Side-chain replacements in a minibinder against a bacterial JAB domain protein

The target is a bacterial JAB domain-containing protein: MSLTPRAILSNQNVRSALQQAWTDSNPGVTGGHEEGGFIVKDDDDKLSVVRWPKGSKDSIQVPPHAGCKIDGLEIVTSFHTHPNTGSDYLQEPGETDKRAVRDDPDLKGSEYVGEFVVSQEIIFLISPAGQAREMDDTQTVFTE

The starting binder is: NYSDIEVTIYLKRVKLPVPPIEALKEYVRKNLKKIGAEGVKSVDVDLIGDRPEVLVSYDPGGYFQLRLQKRPKDIDAAIDSAMESYAEQLRRNQ

Co-folded model of the target and the binder:
Amino acid sequence: MSLTPRAILSNQNVRSALQQAWTDSNPGVTGGHEEGGFIVKDDDDKLSVVRWPKGSKDSIQVPPHAGCKIDGLEIVTSFHTHPNTGSDYLQEPGETDKRAVRDDPDLKGSEYVGEFVVSQEIIFLISPAGQAREMDDTQTVFTE
Amino acid sequence: NYSDIEVTIYLKRVKLPVPPIEALKEYVRKNLKKIGAEGVKSVDVDLIGDRPEVLVSYDPGGYFQLRLQKRPKDIDAAIDSAMESYAEQLRRNQ
């Protein structure tokens, strides 16, 4: 059964992983770096996280994930952080963030719901069609 | 072969003088060769106002995304800055 973005964002393992990635990012005005990962599902529908290599202040590298899988597990979502709040830093998903999700042939799995972008105030969702929307307040997700 | 790398230049309200598009594509390929980038399938360069975003896609998969925070003086400088950031990421991942 396919999970909705809301169900994934409500999952305890996912919330813990997003909060850990945010903390790892060293958030602030400047000096932070992007972190990210894949949320994967096993045969029992248990969600877990496969983290990406550490990014930089404005960049991140997404590892190969052929067939919308990583380590044999089905990818249901991806995520990365925008941890810097200074006026020169983009909080919302950028054009390449949206295009990467839309055009990646290895993110066409039937269970994939899109990518969360975690910023100081808002968690955004990029749909598989490459359209971004606000999902929830970051503090609400981290405290519930 | 670097000449086989598909390079796409997207222009959106560009505020900088734009060189011939094919010259920009060749400049990107030249820079990828200079830094020894391997496995690159395609590169998208988005020139949005005065800020570039760059997406490098690999074969058999994966990609590098960059959203430059400093405004470059011209488009060649934007590509230079993006390629320097990419080269640094490659060194960190070794």

All structures and effects described here are a model's predictions, plausible but untested by experiment.

The first mutant carries Q65R in binder strand 4, where Gln65 pairs with the backbone of target Ile60 and hydrogen-bonds to Thr96 and Asp97. Predicted affinity rises, and this becomes the template, the design on which further replacements are made. The arginine keeps the pairing, lies against target Ile60 and Ala100, and forms salt bridges with Asp97 and Glu115. Its length and charge probably suit this partly nonpolar, partly acidic site.

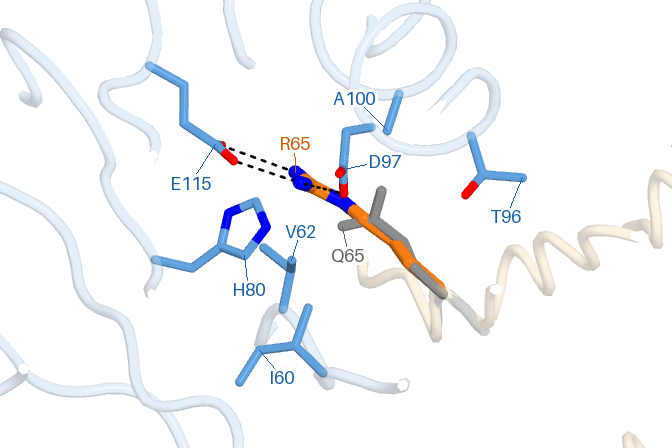
Q65R, with the old side chain gray, the new one orange, and target residues including Ile60, Asp97 and Glu115 blue. Only one of the repeated predictions is pictured each time, with dashes for its possible hydrogen bonds; only those that persist from model to model count as bonds in the text.

F64L and R65M replace the binder's Phe64, which rests on target Ser59, and the newly placed arginine. Computed binding is about level, so the template stays. Leu64 touches target Gln61, while Met65 loses the salt bridges but still lies along Ile60 and Asp97. A long, flexible chain may supply much of what position 65 needs, unless the leucine is compensating.

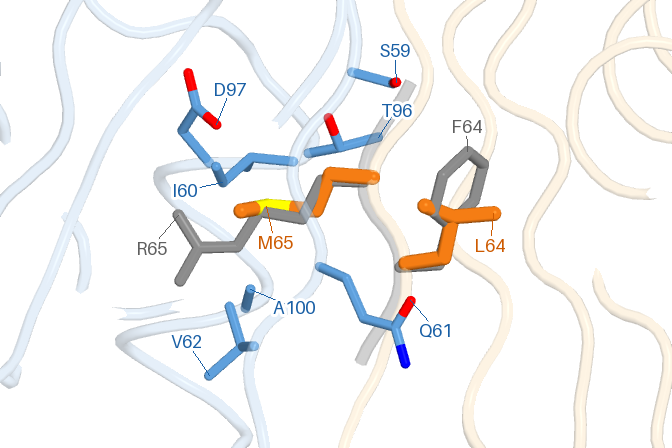
F64L and R65M beside target Ser59, Ile60, Gln61 and Asp97.

Next come Y10E and Q69K. Tyr10, in binder strand 1, leans on target Arg99, and Gln69, in the loop after strand 4, touches target Asp58 and Tyr89. The mutant comes out behind in the prediction. Glu10 finds no lasting partner, and Lys69 only grazes Asp58, so lost contact at either position could be responsible.

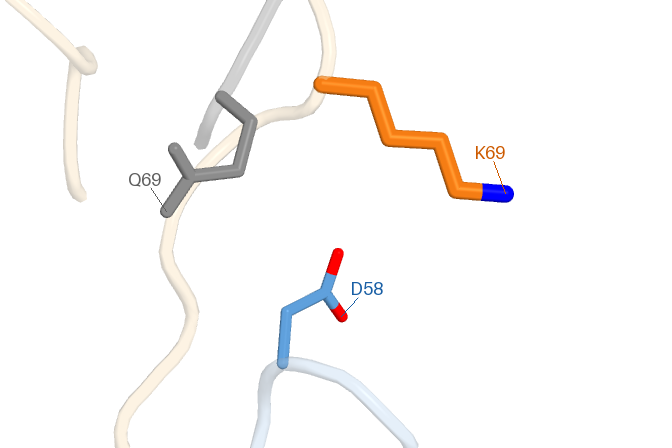
Q69K near target Asp58, with the old binder superposed on the new pose.

D44L and Q69D alter the same glutamine along with Asp44, a strand 2 residue salt-bridged to target Arg99. Predicted affinity falls sharply. Leu44 touches Arg99 without pairing with its charge. Asp69 gains a salt bridge to target Lys57, but leaves Tyr89 and sits close to Asp58. Repulsion there plausibly adds to the cost of the lost interactions.

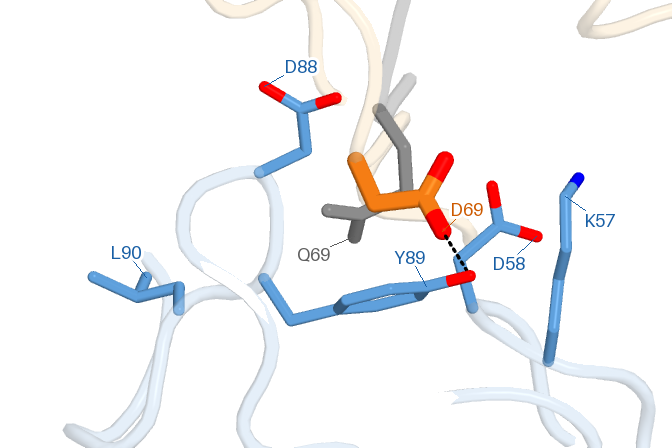
Q69D among target Lys57, Asp58, Asp88 and Tyr89.

P60D and Y63H change a loop proline touching target Pro64 and a strand 4 tyrosine that pairs with target Val62 and contacts Asp104. The predicted effect is positive, and both enter the template. Asp60 stays against Pro64, while His63 keeps the pairing, settles against Val62 and Ala100, and adds a backbone hydrogen bond to target Gln61. The smaller ring may fit more easily, though neither replacement is tested alone.

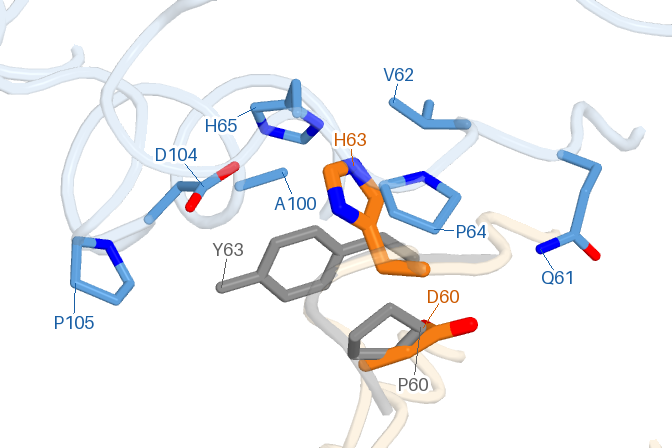
P60D and Y63H with target Gln61, Val62, Pro64 and Ala100.

The next mutant combines R67N and Q69L. Binder Arg67 pairs with the backbone of target Asp58, forms salt bridges with Glu34 and Asp97, and hydrogen-bonds to His82; binder Gln69 now touches target Asp58, Asp88 and Tyr89. Predicted affinity hardly moves, and the template is kept. Asn67 retains the pairing and meets target Leu90 but gives up the arginine's other bonds, while Leu69 lies against Asp88 and Tyr89. The leucine might offset a loss, but the contacts do not readily explain this tolerance.

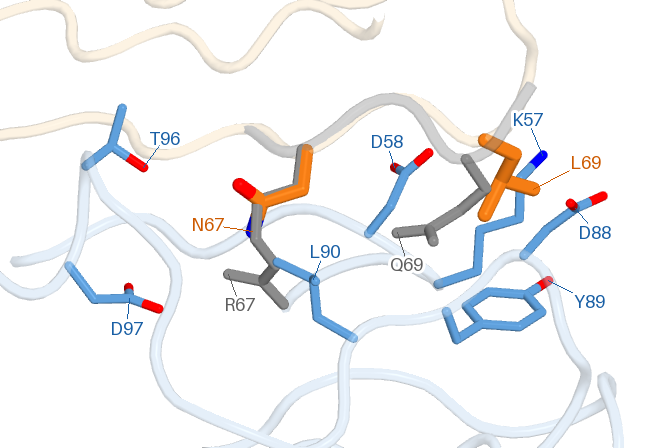
R67N and Q69L near target Asp58, Asp88, Tyr89 and Leu90.

E53K reverses a charge in binder strand 3, where Glu53 lies over target Gly94 and hydrogen-bonds to the backbone of Glu95 and Thr96 and to the Thr96 hydroxyl. Computed binding goes down steeply. The lysine still touches Glu95 and Thr96 but makes none of those bonds. This stretch of backbone apparently needs a hydrogen-bond acceptor, which a lysine side chain cannot provide.

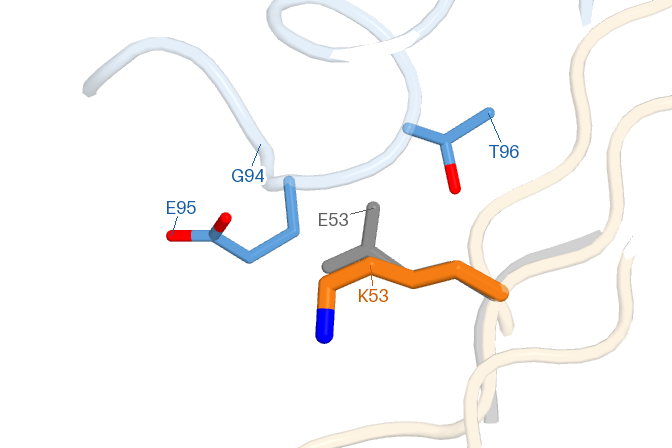
E53K against target Gly94, Glu95 and Thr96.

Y10G removes the binder ring that rests on target Arg99. The predicted effect is neutral, and the template is unchanged. Glycine makes no steady contact, which suggests that the tyrosine contributes little. The earlier Y10E and Q69K result therefore more likely reflects the added glutamate or the change at 69.

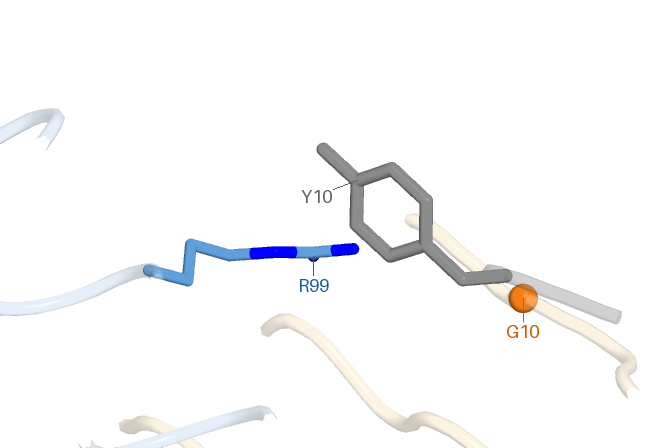
Y10G beside target Arg99.

R65Q and R67K replace the binder arginines that share target Asp97 and reach Glu115 and Glu34, respectively. This is a much poorer predicted binder. Gln65 hydrogen-bonds to Asp97 but has no salt bridges; Lys67 keeps its own but loses the hydrogen bond to target His82. Given the first mutant, the return to glutamine probably explains part of the drop, and the lysine may add to it.

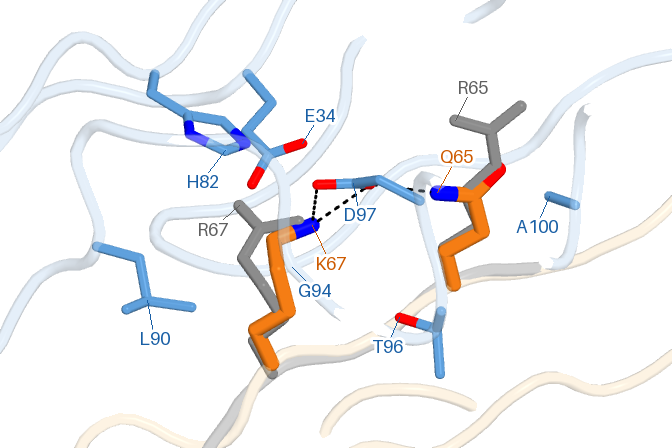
R65Q and R67K with target Glu34, His82, Asp97 and Ala100.

Y10H and D44N change two binder residues that, in the current template, simply rest against target Arg99. The mutant comes out ahead in the prediction and becomes the template. Both new side chains stay against Arg99, and His10 adds a hydrogen bond to it. That bond is a plausible source of the gain, although the asparagine's share cannot be separated.

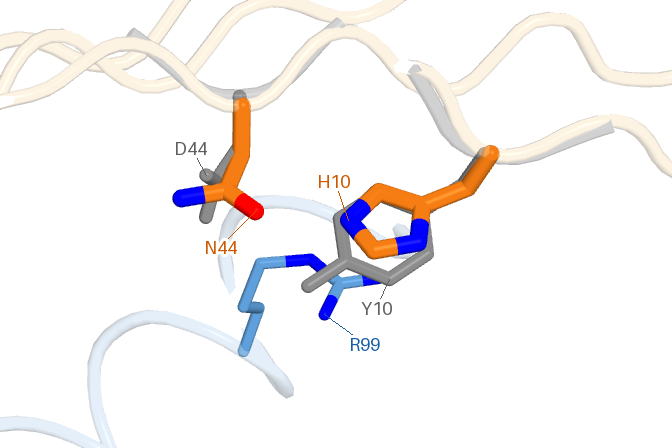
Y10H and D44N around target Arg99.

In V54L with Q69R, the strand 3 valine being replaced only brushes target Thr96, while the glutamine touches target Asp58, Asp88 and Tyr89. Computed binding goes up, and both are carried forward. Leu54 makes a backbone hydrogen bond to Thr96, and Arg69 extends along target Asp88, Tyr89 and Leu90. Binder Arg67 also gains contact with target Thr96 and Asp97, so the pair may seat the sheet more snugly.

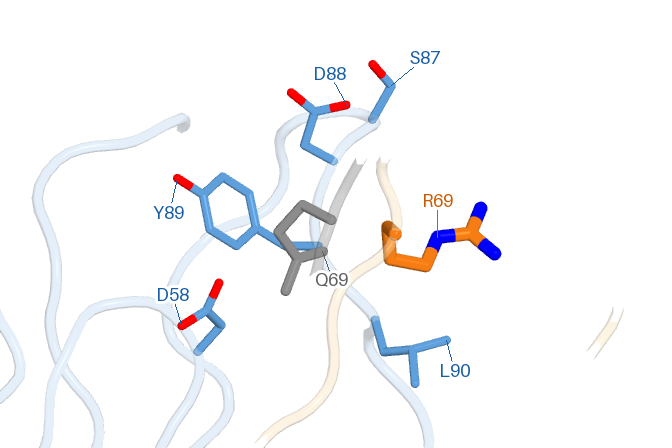
Q69R alongside target Asp88, Tyr89 and Leu90.

D46Q and E53Y remove two binder carboxylates. Asp46 forms a salt bridge with target Arg99 but lies near the like-charged Glu95, and Glu53 holds the target backbone at Glu95 and Thr96. The predicted effect is strongly negative. Gln46 touches the same neighbours without the salt bridge, and Tyr53 merely rests on Thr96. As with E53K, the lost backbone bonds are a likely cause, perhaps compounded by the change at 46.

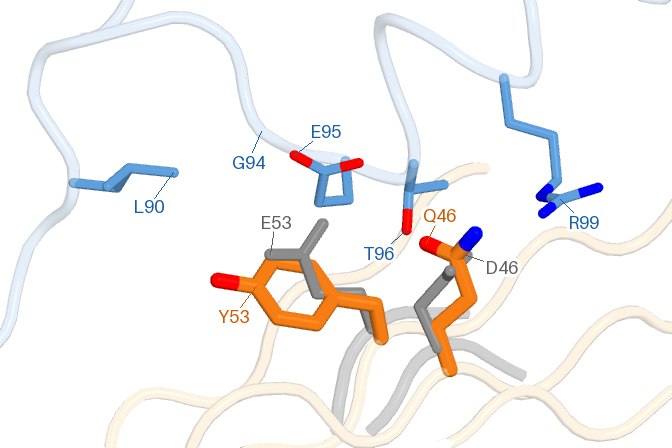
D46Q and E53Y near target Gly94, Glu95, Thr96 and Arg99.

G61H and R65I both lie in strand 4. Gly61 scarcely reaches target Pro64, His65 and Asp106, whereas Arg65 bridges to target Asp97 and Glu115. Predicted affinity falls. His61 gains hydrogen bonds to the target's His65 and Asp106, but binder Ile65, now against target Thr96 and Ala100, loses the acidic partners. A short, branched chain probably lacks the reach of arginine or methionine, though the histidine could carry its own cost.

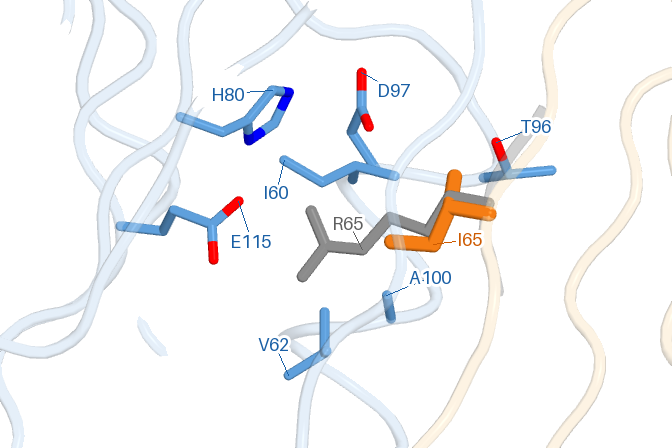
R65I among target Ile60, Thr96, Asp97, Ala100 and Glu115.

L54H and L66H replace the leucine whose backbone bonds to target Thr96 and the one lying on target Asp58 and Ser59. The mutant comes out far behind in the prediction. His66 keeps those neighbours, but His54 loses the bond, and binder Arg67 sits less closely against target Thr96 and Asp97. Polar rings may disturb the sheet's seating, although these modest contact changes do not fully explain so large a drop.

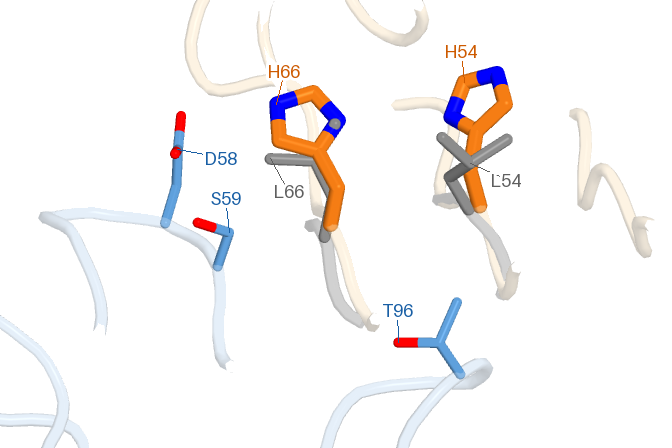
L54H and L66H with target Asp58, Ser59 and Thr96.

E53T and R67L change the glutamate that holds the target backbone and the arginine that engages target Glu34, His82 and Asp97. Computed binding goes down a long way. Thr53 hydrogen-bonds to target Thr96 but misses the backbone, and Leu67 keeps only the pairing with target Asp58 and contact with Leu90. Since Arg67 proved replaceable in an earlier mutant, losing Glu53 is the likelier main cause.

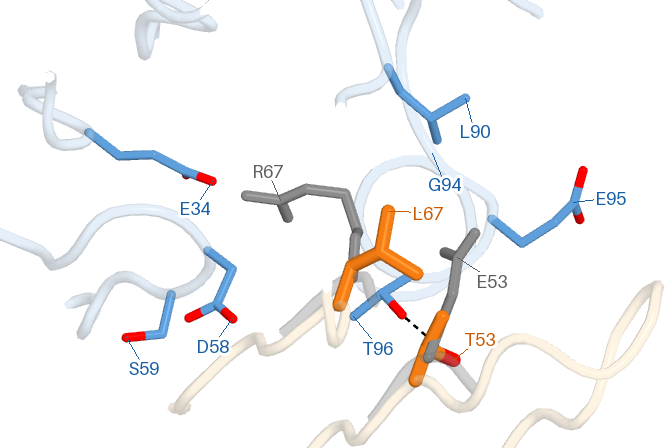
E53T and R67L near target Glu34, Asp58, Leu90, Glu95 and Thr96.

H63R and R67D replace the histidine lying against target Val62 and Ala100 and reverse the charge facing target Glu34 and Asp97. The result is a poorer predicted binder. Arg63 trades its side-chain contacts for a salt bridge to target Asp104. Asp67 hydrogen-bonds to target Thr96 but sits close to Asp97, and repulsion in place of attraction probably outweighs any gain.

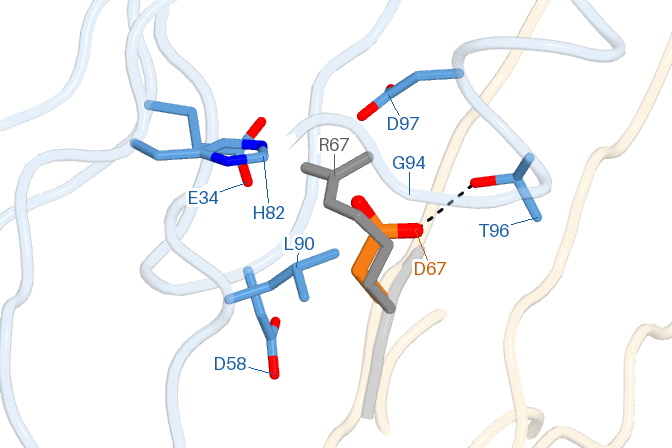
R67D among target Glu34, His82, Thr96 and Asp97.

The best design is the template reached with V54L and Q69R, which also carries Y10H, D44N, P60D, Y63H and Q65R. Its predicted binding is far better than that of the start, and its interface is modelled with confidence. Its sequence is: NYSDIEVTIHLKRVKLPVPPIEALKEYVRKNLKKIGAEGVKSVNVDLIGDRPELLVSYDDGGHFRLRLRKRPKDIDAAIDSAMESYAEQLRRNQ

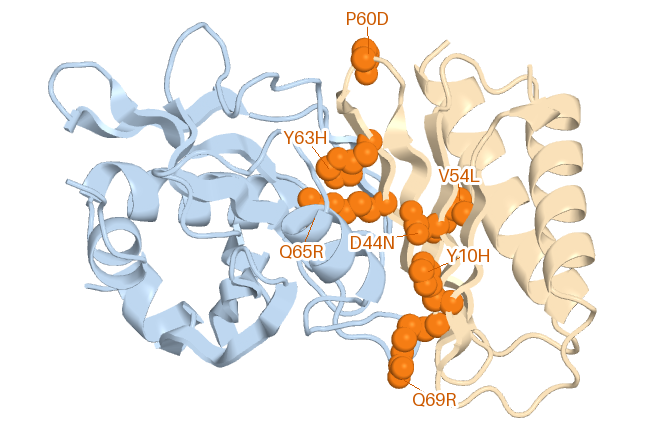
The final complex, with the target pale blue, the binder pale orange, and side chains that differ from the start as orange spheres.

The predictions favor a binder whose strand 4 pairs, through the backbone of positions 63, 65 and 67, with target Val62, Ile60 and Asp58. Position 65 wants a long side chain, preferably arginine reaching target Asp97 and Glu115. Arginine at 67 suits target Glu34, His82 and Asp97, although asparagine is tolerated alongside Leu69. Position 53 wants glutamate to accept hydrogen bonds from the target backbone at Glu95 and Thr96; every mutant lacking it is a much poorer predicted binder.

Around this core, the predictions favor binder His10, Asn44 and Asp46 at target Arg99, binder His63 together with Asp60, and binder Leu54 together with an Arg69 lying along target Asp88 to Leu90. Most of these preferences rest on paired replacements, as does the case against acids at binder positions 67 and 69, isoleucine at 65, and histidines at 54 and 66. A new salt bridge or hydrogen bond at the rim is no assurance of better predicted binding when established contacts are lost with it.